Mutations in an antibody Fv against a Paramecium MSP domain-containing protein

Target, the MSP domain-containing protein: MIATEQFDCLPIEEVSTMLGSIQMKEYPIFDVQKGVLTKKKVKYHNYDDEEIEIRFECEQSQYCTVNDKVVKIPPKGLDFLRIRILVPSNCQEHQISLTVDAHDKQTGLIKQKIIFKLNVVNP

Starting antibody: VH: QVQLVQSGAEVKKPGSSVKVSCKASGYTSNDPVVSWVRQAPGQGLEYLGIILFGNGVTNYNEKFKGRVTITADKSTSTAYMELSSLRSEDTAVYYCARDGDEDDDYDSLFDVWGQGTMVTVSS VL: DVVMTQSPLSLPVTLGQPASISCRSSQSLLNSDGDEVLYWFQQRPGQSPRRLIYKASNRDSGVPDRFSGSGSGTDFTLKISRVEAEDVGVYYCMQARSAPYTFGQGTKLEIK

The two are predicted to dock like this:
Amino acid sequence: MIATEQFDCLPIEEVSTMLGSIQMKEYPIFDVQKGVLTKKKVKYHNYDDEEIEIRFECEQSQYCTVNDKVVKIPPKGLDFLRIRILVPSNCQEHQISLTVDAHDKQTGLIKQKIIFKLNVVNP
Amino acid sequence: QVQLVQSGAEVKKPGSSVKVSCKASGYTSNDPVVSWVRQAPGQGLEYLGIILFGNGVTNYNEKFKGRVTITADKSTSTAYMELSSLRSEDTAVYYCARDGDEDDDYDSLFDVWGQGTMVTVSS
Amino acid sequence: DVVMTQSPLSLPVTLGQPASISCRSSQSLLNSDGDEVLYWFQQRPGQSPRRLIYKASNRDSGVPDRFSGSGSGTDFTLKISRVEAEDVGVYYCMQARSAPYTFGQGTKLEIK
């Protein structure tokens, strides 16, 4: 099965019960090759009627980096989360879960958690 | 414009170490990602390793058996490649090259190269 | 390591004639995104390598349209439709599907 460079969205699991306002979004598992930089981008939508400012942060920073600048998204617009993944060749894990927090700069709260599951493959 | 500017030529004795720098400028989006490649006189190209400035994670070509150390200083936007226990066969031009997205679905792997640093190992 | 084998290693060509360089990998370079993770570089005498083609068939900005890349799986080709004097140099293929990244041996293009 061949995936596109952009991830297609699976049905979004919205988990509001634990934290109320935090949207949870999980993407299908994909392969990452040990020692090879993997670059992905996914759409991030602003459903509000006002501009939002989002700072992305990967909780597992040893495996990934994300946008280093705040992303300003116009009302009802969209922009992209860009994620760079490098799993070192000496890594023993076969699967890695990455969580990216989307911090709303205006409120200081996490607006969304975006989950990527990695199938770590050998060269 | 992304540019990679390397340190000057070096003459070294066998058994010593060399540290080559590569200053990255012109990045507008993510932290730099830099790889190192070498070319012995009259020979082809050989990959050494990669570093992500954003998290400091590296991956090395195992052929060098721990002789290569790649580091980065985010404050100066400079990568360093150190090769220890130098042998005459390490005489080569050492290049840094970038991988990084500016925007859109553009593949930036090795699209910009440093000018090269000649390292001569002789007694 | 993935072995990249180029042919020919020496390519004398008459100005204005086509040139073709073959690159074969020991493993498929197709990734799960459907990309062929194969790149072509030109190194003119005394210069750093210059990327010509990314992901097998995509020509970089500023690269003349007489250069084209094709192929899939394990077999790839760089073609120059009409060789010009400025094309003299060494051409390398490189795979970035698997670590370590590996290069072909190089093809030296010369004008007869």
């Amino acid at each position: 099965m061949i995936a596109t460079e952009q991830f297609d969205c699976l049905p979004i699991e919205e988990v509001s019960t634990m934290l109320g306002s935090i949207q949870m979004k999980e993407y299908p598992i994909f392969d990452v090759q040990k020692g090879v930089l993997t670059k992905k981008k996914v759409k991030y939508h602003n459903y509000d009627d006002e501009e939002i400012e989002i700072r992305f942060e990967c909780e597992q920073s040893q495996y990934c980096t994300v946008n280093d600048k705040v992303v300003k998204i116009p009302p009802k617009g969209l922009d992209f989360l860009r994620i760079r993944i490098l799993v070192p060749s000496n890594c023993q894990e076969h699967q890695i879960s990455l969580t990216v927090d989307a911090h709303d700069k205006q409120t200081g709260l996490i607006k969304q958690k975006i989950i990527f599951k990695l199938n770590v493959v050998n060269p | 414009q992304v540019q990679l500017v390397q340190s000057g030529a070096e003459v070294k004795k066998p058994g010593s170490s060399v540290k080559v720098s590569c200053k990255a400028s012109g990045y507008t989006s993510n932290d730099p990602v830099v790889s190192w490649v070498r070319q012995a006189p009259g020979q082809g190209l050989e990959y050494l390793g990669i570093i992500l400035f954003g998290n400091g994670v590296t991956n090395y070509n195992e052929k060098f058996k721990g002789r290569v150390t790649i580091t980065a200083d985010k404050s100066t936007s400079t990568a360093y490649m150190e090769l220890s226990s130098l042998r005459s066969e390490d005489t080569a031009v050492y290049y840094c090259a970038r991988d990084g997205d500016e925007d859109d679905d553009y593949d930036s792997l090795f699209d910009v190269w440093g000018q090269g640093t000649m390292v001569t190992v002789s007694s | 390591d993935v072995v990249m084998t180029q042919s020919p290693l020496s390519l004398p060509v008459t100005l204005g004639q086509p040139a073709s360089i073959s690159c074969r990998s020991s493993q498929s370079l197709l990734n799960s995104d459907g990309d062929e993770v194969l790149y072509w570089f030109q190194q003119r005498p005394g210069q750093s390598p210059r990327r010509l083609i990314y992901k097998a068939s995509n020509r970089d900005s500023g690269v003349p349209d007489r250069f084209s890349g094709s192929g899939s799986g394990t077999d790839f080709t760089l073609k120059i439709s009409r060789v010009e004097a400025e094309d003299v140099g060494v051409y390398y293929c490189m795979q970035a599907r698997s670590a370590p990244y590996t290069f072909g041996q190089g093809t030296k293009l010369e004008i007869k």

The site includes a hydrophobic patch (Val36, Leu37, Leu86), basic residues (Lys39, Lys40, Lys41, Arg82, Arg84) and the acidic Asp8 and Asp68. Antibody residues are marked HC or LC for the heavy or light chain and numbered sequentially along each; unmarked residues belong to the target. All structures and binding outcomes here are computed predictions, not measurements. Each step starts from the reference, the best design so far.

Step 1. LC Ala96, in CDR-L3, only grazes Val36. Is binding lost with threonine in place of LC Ala96?

Result: No, predicted binding improves greatly, and this variant becomes the reference. Threonine also only grazes Val36, while the HC Asp105 salt bridge to Lys41 and the LC Arg97 hydrogen bond to Gln33 disappear. The contacts do not explain the gain, though the branched side chain may steady the loop.

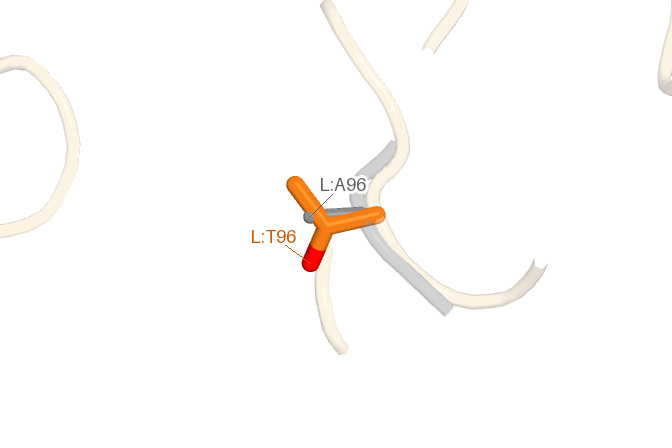
Threonine in place of LC Ala96, old side chain gray and new orange; target residues, blue in other close-ups, are too distant to appear. Only one of the repeated predictions is pictured each time, with dashes for its possible hydrogen bonds; some don't hold up in repeat predictions, and the text doesn't count them.

Step 2. LC Lys55, in CDR-L2, brushes Glu5. How does glycine in place of LC Lys55 affect the thermodynamic favourability of binding?

Result: It is predicted to go down, so the reference stands. Glycine makes no lasting target contact, and LC Asp35 now lies near the like-charged Asp8. Losing a positive charge beside acidic target residues may be the cost.

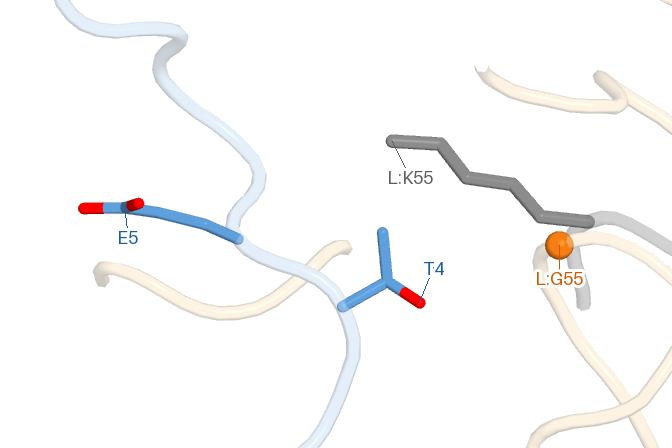
Glycine in place of LC Lys55, with target Thr4 and Glu5.

Step 3. HC Asp105, in CDR-H3, lightly touches Thr4 and Glu5, and LC Lys55 brushes Glu5. Are threonine in place of HC Asp105 and glutamine in place of LC Lys55 likely to hurt the interaction?

Result: Yes, they are predicted to hurt it, and neither is kept. Both new residues merely graze Thr4. A second setback without the lysine fits a role for its charge, although either mutation could be responsible.

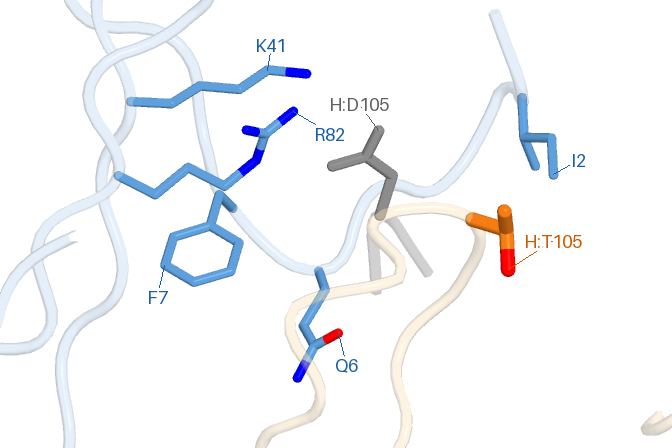
Threonine in place of HC Asp105, with target Ile2, Gln6, Phe7, Lys41 and Arg82.

Step 4. HC Gly54, in CDR-H2, skims Thr65, while HC Glu102, in CDR-H3, sits near the like-charged Asp68. Lysine in place of HC Gly54 with aspartate in place of HC Glu102: gain, loss or wash?

Result: A predicted wash, so the reference stays. The lysine rests against Thr65 and forms a salt bridge with Asp68, and the aspartate just reaches Arg82 and Arg84. Better charge pairing may be offset by giving up a flexible glycine.

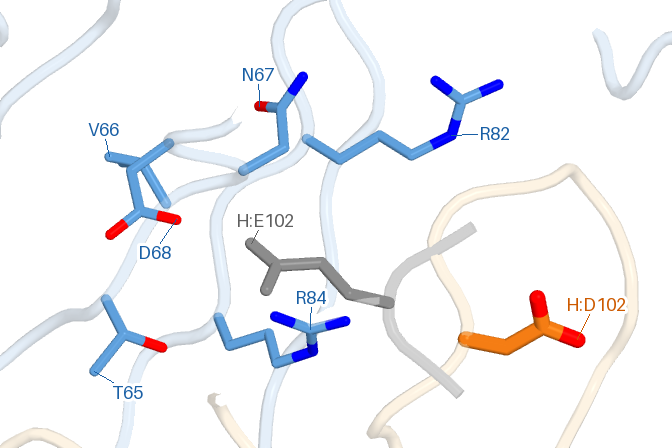
Aspartate in place of HC Glu102, with target residues including Thr65, Asp68, Arg82 and Arg84.

Step 5. HC Pro32, in CDR-H1, has no stable target contact, and HC Glu102 remains near Asp68. Is the variant with arginine in place of HC Pro32 and aspartate in place of HC Glu102 better, worse or the same?

Result: About the same in the prediction, and it is not carried forward. The arginine finds no partner, while the aspartate lies against Met1 and forms a salt bridge with Lys39. Any benefit may be cancelled by losing proline's rigidity.

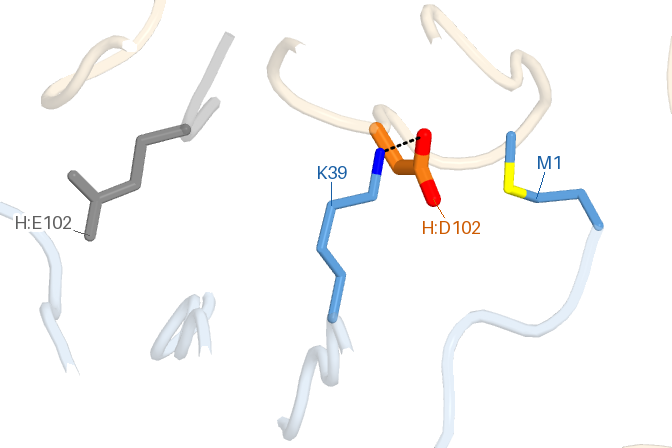
Aspartate in place of HC Glu102, with target Met1 and Lys39 and the old binder overlaid on the new pose.

Step 6. LC Asn58, in CDR-L2, grazes Ala3 and Thr4, and LC Ser98, in CDR-L3, rests on Pro123. Do leucine in place of LC Asn58 and tyrosine in place of LC Ser98 leave affinity intact?

Result: No, predicted affinity drops, and the pair is set aside. Leucine loses touch with the target, while tyrosine contacts both Gln33 and Pro123. CDR-H3 even gains bonds to Arg84 and Lys41, so the contacts do not readily explain the drop.

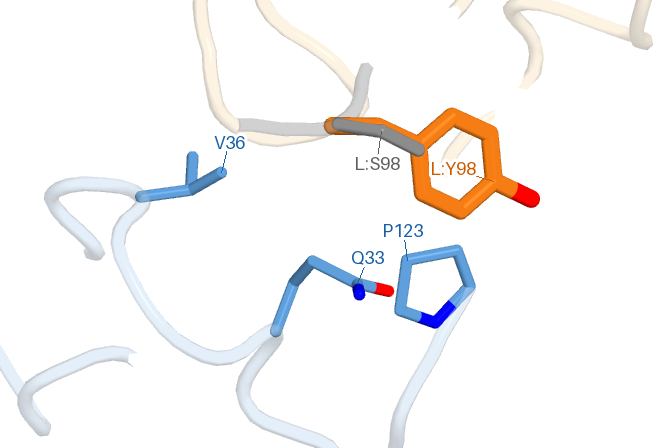
Tyrosine in place of LC Ser98, with target Gln33, Val36 and Pro123.

Step 7. HC Gly54 lies just within reach of Thr65. Is binding lost with tyrosine in place of HC Gly54?

Result: Yes, predicted binding declines sharply, and the reference stands. The complex cannot be modelled reliably, leaving no contacts to interpret. Since lysine is tolerated here in step 4, the trouble may be the rigid, bulky ring.

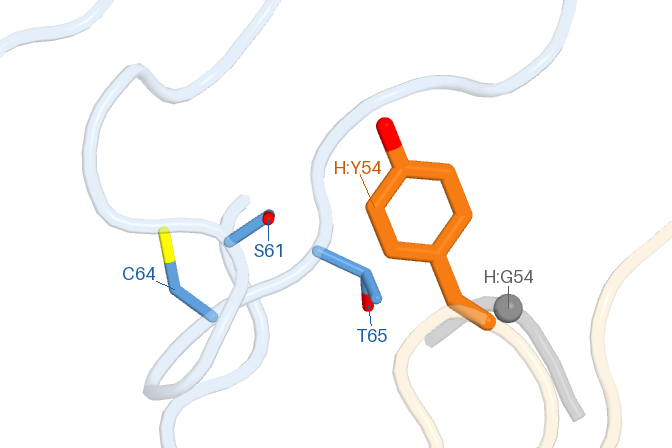
Tyrosine in place of HC Gly54, with target Ser61, Cys64 and Thr65.

Step 8. HC Tyr106, in CDR-H3, brushes Thr4 and Gln6. LC Asp33, in CDR-L1, lies against the like-charged Asp8 and forms a salt bridge with Lys40. How do histidine in place of HC Tyr106 and leucine in place of LC Asp33 affect the favourability of binding?

Result: Computed favourability goes down, and neither is kept. Histidine grazes Gln6, and leucine still contacts Asp8 but cannot pair with Lys40. The HC Asp99 bridge to Lys39 also goes, so lost charge pairing is a plausible cause.

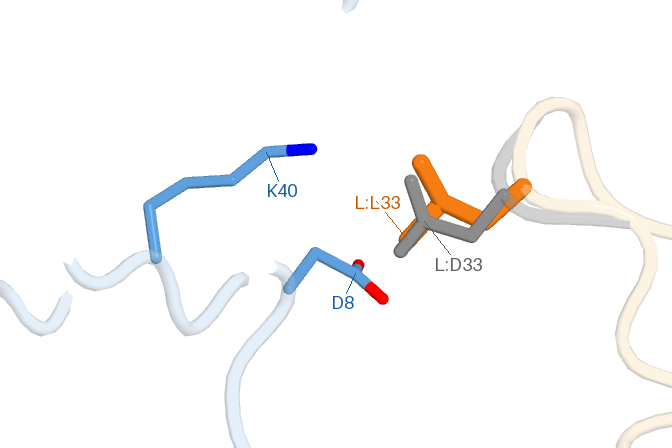
Leucine in place of LC Asp33, with target Asp8 and Lys40.

Step 9. HC Ser29, in CDR-H1, hydrogen-bonds to Asp68. Is tyrosine in place of HC Ser29 likely to hurt the interaction?

Result: Yes, the modelled interaction weakens, so serine stays. Tyrosine only skims Asp68 and Lys69. Its ring probably fits this spot poorly and carries the hydroxyl too far out to bond.

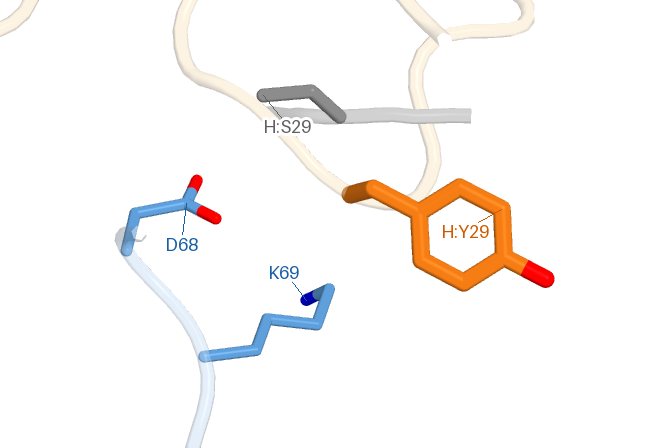
Tyrosine in place of HC Ser29, with target Asp68 and Lys69.

Step 10. HC Asn30, in CDR-H1, hydrogen-bonds through its backbone to Asp68, the acid that HC Glu102 also approaches. Threonine in place of HC Asn30 with aspartate in place of HC Glu102: gain, loss or wash?

Result: A predicted gain, and both join LC Thr96 in the reference. The pose shifts. Threonine keeps the backbone bond and adds a side-chain hydrogen bond to Asp68. The aspartate, though near Asp8, forms a salt bridge with Lys39 and a backbone hydrogen bond to Arg82. HC Asp99 settles against Leu37 and the HC Gly100 backbone bonds to Lys39, while HC Asp101 trades a backbone bond to Arg84 for contact with Arg82. The acidic loop seems to fit the basic patch better, but neither mutation is tested alone.

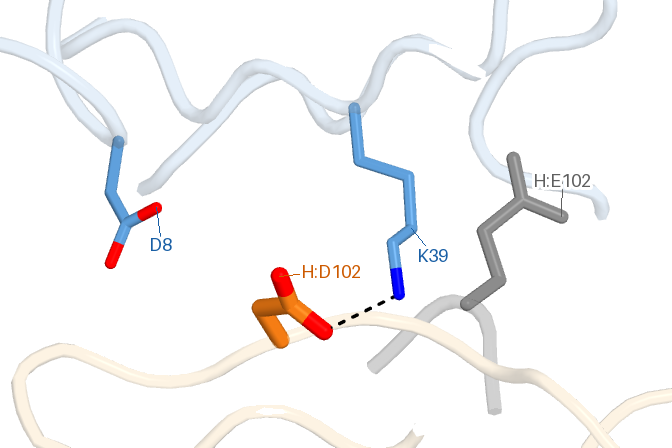
Aspartate in place of HC Glu102, with target Asp8 and Lys39 and the old binder overlaid on the new pose.

Step 11. HC Thr30 bonds to Asp68 through both backbone and side chain. Is tyrosine in place of HC Thr30 better, worse or the same for binding?

Result: Predicted to be worse, so threonine stays. Tyrosine lies against Asn67, Arg82 and Arg84 in a shifted pose. Bonds from HC positions 29 and 30 to Asp68 vanish, as do those from HC Asp99 and HC Gly100 to Lys39. The ring probably displaces a network that a small polar residue allows.

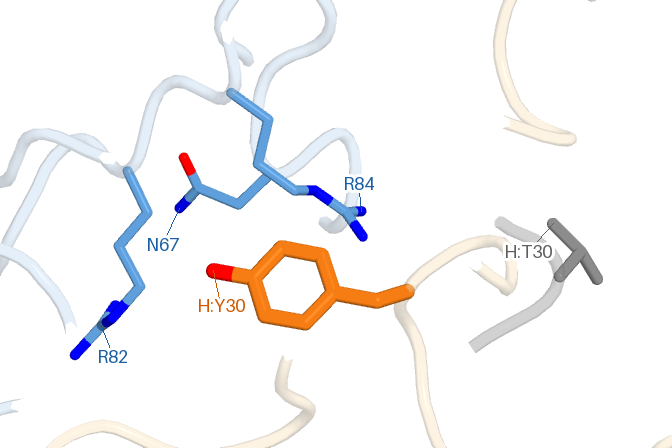
Tyrosine in place of HC Thr30, with target Asn67, Arg82 and Arg84 and the old binder overlaid on the new pose.

Step 12. HC Asn59, in CDR-H2, contacts Gly35 and hydrogen-bonds to Ser89, and the HC Gly100 backbone bonds to Lys39. Do aspartate in place of HC Asn59 and leucine in place of HC Gly100 leave affinity intact?

Result: No, computed affinity drops, and the reference stands. Aspartate keeps asparagine's contacts. Leucine presses against Gln6, Phe7, Lys39 and Arg84 but lacks the backbone bond, and CDR-H1 loses bonds to Asp68. Crowding by leucine is plausible, though the added charge could also matter.

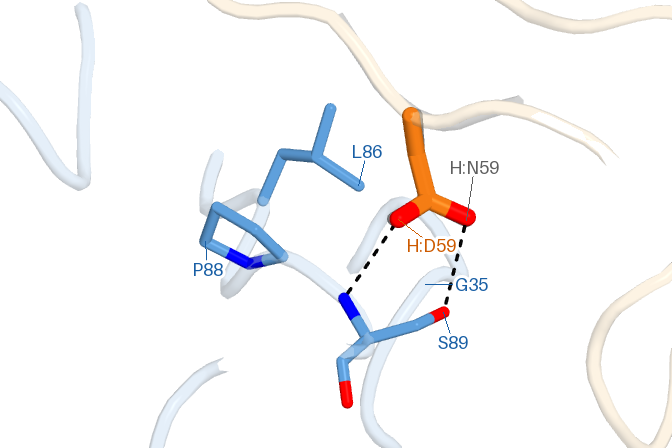
Aspartate in place of HC Asn59, with target Gly35, Leu86, Pro88 and Ser89.

Step 13. HC Val57, in CDR-H2, sits against Gln62 and Leu86, while HC Asp99 contacts Leu37 and forms a salt bridge with Lys39. Is binding lost with glutamine in place of HC Val57 and asparagine in place of HC Asp99?

Result: Yes, predicted binding declines steeply, and neither is kept. The pose shifts, with glutamine bonding to the backbones of Gln62 and Leu86 and asparagine only brushing Arg84. Links to Lys39 and Asp68 are lost. Removing the charge, putting a polar group beside Leu86, or both may be to blame.

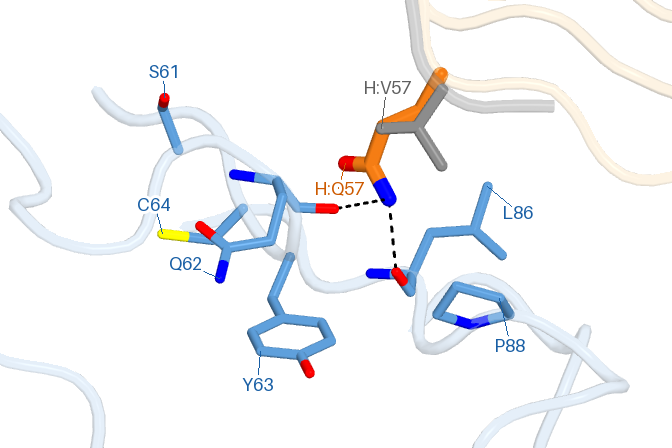
Glutamine in place of HC Val57, with target residues including Gln62, Tyr63 and Leu86.

Step 14. LC Ala99, in CDR-L3, rests on Gly35. How does serine in place of LC Ala99 affect the favourability of binding?

Result: It is essentially unaffected in the prediction, and alanine stays. Serine keeps the Gly35 contact, probably because it is similarly small. HC Asn59 gains contact with Leu86, while HC Ser29 and HC Thr30 lose their bonds to Asp68, suggesting that those bonds are not indispensable.

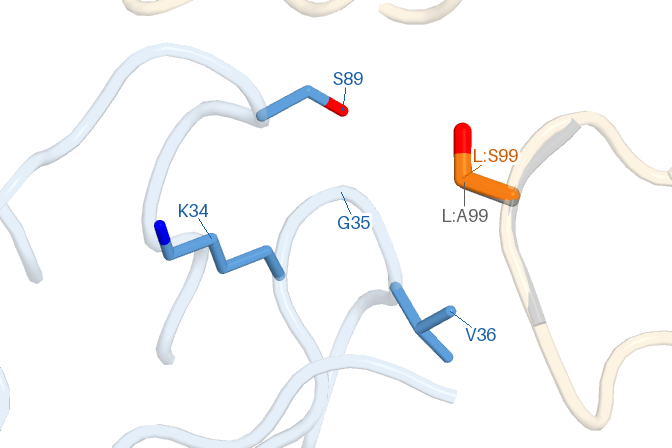
Serine in place of LC Ala99, with target Lys34, Gly35, Val36 and Ser89.

Step 15. In CDR-L3, LC Arg97 lies against Gln33 and hydrogen-bonds to it, and LC Tyr101 rests on Val36. Are leucine in place of LC Arg97 and tryptophan in place of LC Tyr101 likely to hurt the interaction?

Result: Yes, they are predicted to hurt it badly, and the reference stands. Leucine only grazes Gln33 and Val36, tryptophan only grazes Val36 and Leu37, and HC Asp101 loses its salt bridge to Arg84. The loop probably no longer fits this surface closely.

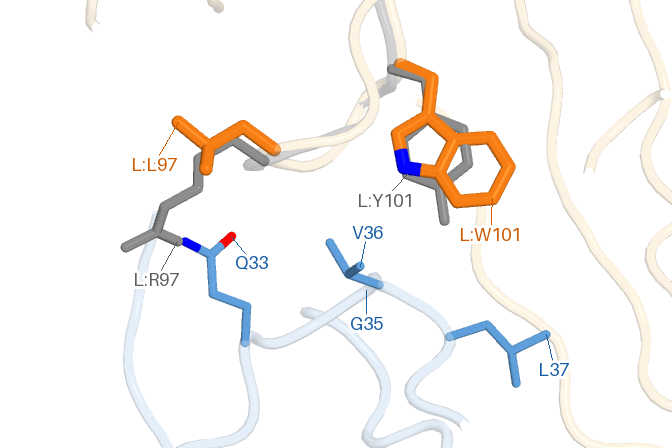
Tryptophan in place of LC Tyr101 and leucine in place of LC Arg97, with target Gln33, Gly35, Val36 and Leu37.

Step 16. LC Arg97 contacts and hydrogen-bonds to Gln33. Lysine in place of LC Arg97: gain, loss or wash?

Result: A predicted wash, and arginine stays. Lysine merely brushes Gln33 and Val36, so the hydrogen bond appears dispensable. The decline in step 15 may therefore reflect the lost positive charge, the tryptophan, or both.

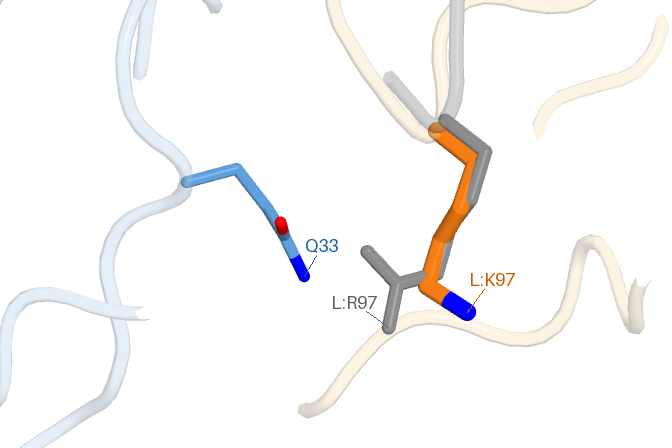
Lysine in place of LC Arg97, with target Gln33.

The best design is that of step 10, carrying LC Thr96, HC Thr30 and HC Asp102. It is predicted to bind far better than the start, with a confidently modelled interface.

Final sequence: VH: QVQLVQSGAEVKKPGSSVKVSCKASGYTSTDPVVSWVRQAPGQGLEYLGIILFGNGVTNYNEKFKGRVTITADKSTSTAYMELSSLRSEDTAVYYCARDGDDDDDYDSLFDVWGQGTMVTVSS VL: DVVMTQSPLSLPVTLGQPASISCRSSQSLLNSDGDEVLYWFQQRPGQSPRRLIYKASNRDSGVPDRFSGSGSGTDFTLKISRVEAEDVGVYYCMQTRSAPYTFGQGTKLEIK

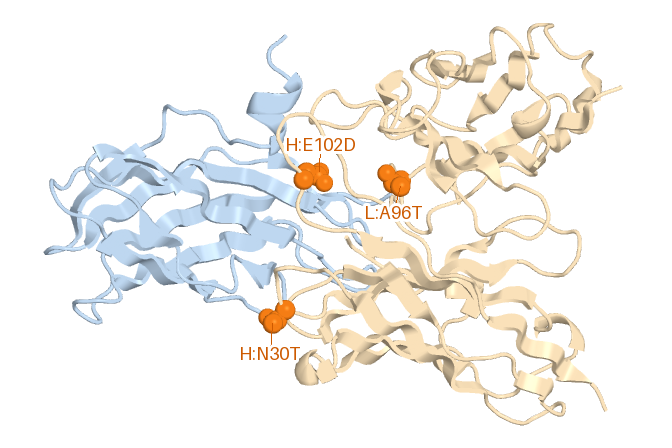
The final complex, with the target pale blue, the binder pale orange and side chains that differ from the start as orange spheres.

Against this target, the predictions favour acidic side chains facing the basic patch: HC Asp99 and HC Asp102 at Lys39, HC Asp101 at Arg84, HC Asp103 at Arg82, HC Asp104 at Lys41 and LC Asp33 at Lys40. HC Val33, HC Leu52, HC Val57 and LC Tyr101 cover the hydrophobic patch, and small hydroxyl-bearing residues at HC positions 29 and 30 suit Asp68. Threonine at LC position 96 gives the only gain traceable to a single mutation, for reasons the contacts leave open.

The predictions also favour keeping LC Lys55, and they tolerate lysine at LC position 97 and serine at LC position 99. They disfavour tyrosine at HC positions 29, 30 and 54. Paired mutations argue, less directly, against neutralising HC Asp99 or LC Asp33 and against enlarging HC Val57, HC Gly100, LC Ser98 or LC Tyr101, even when the larger side chain touches more of the target.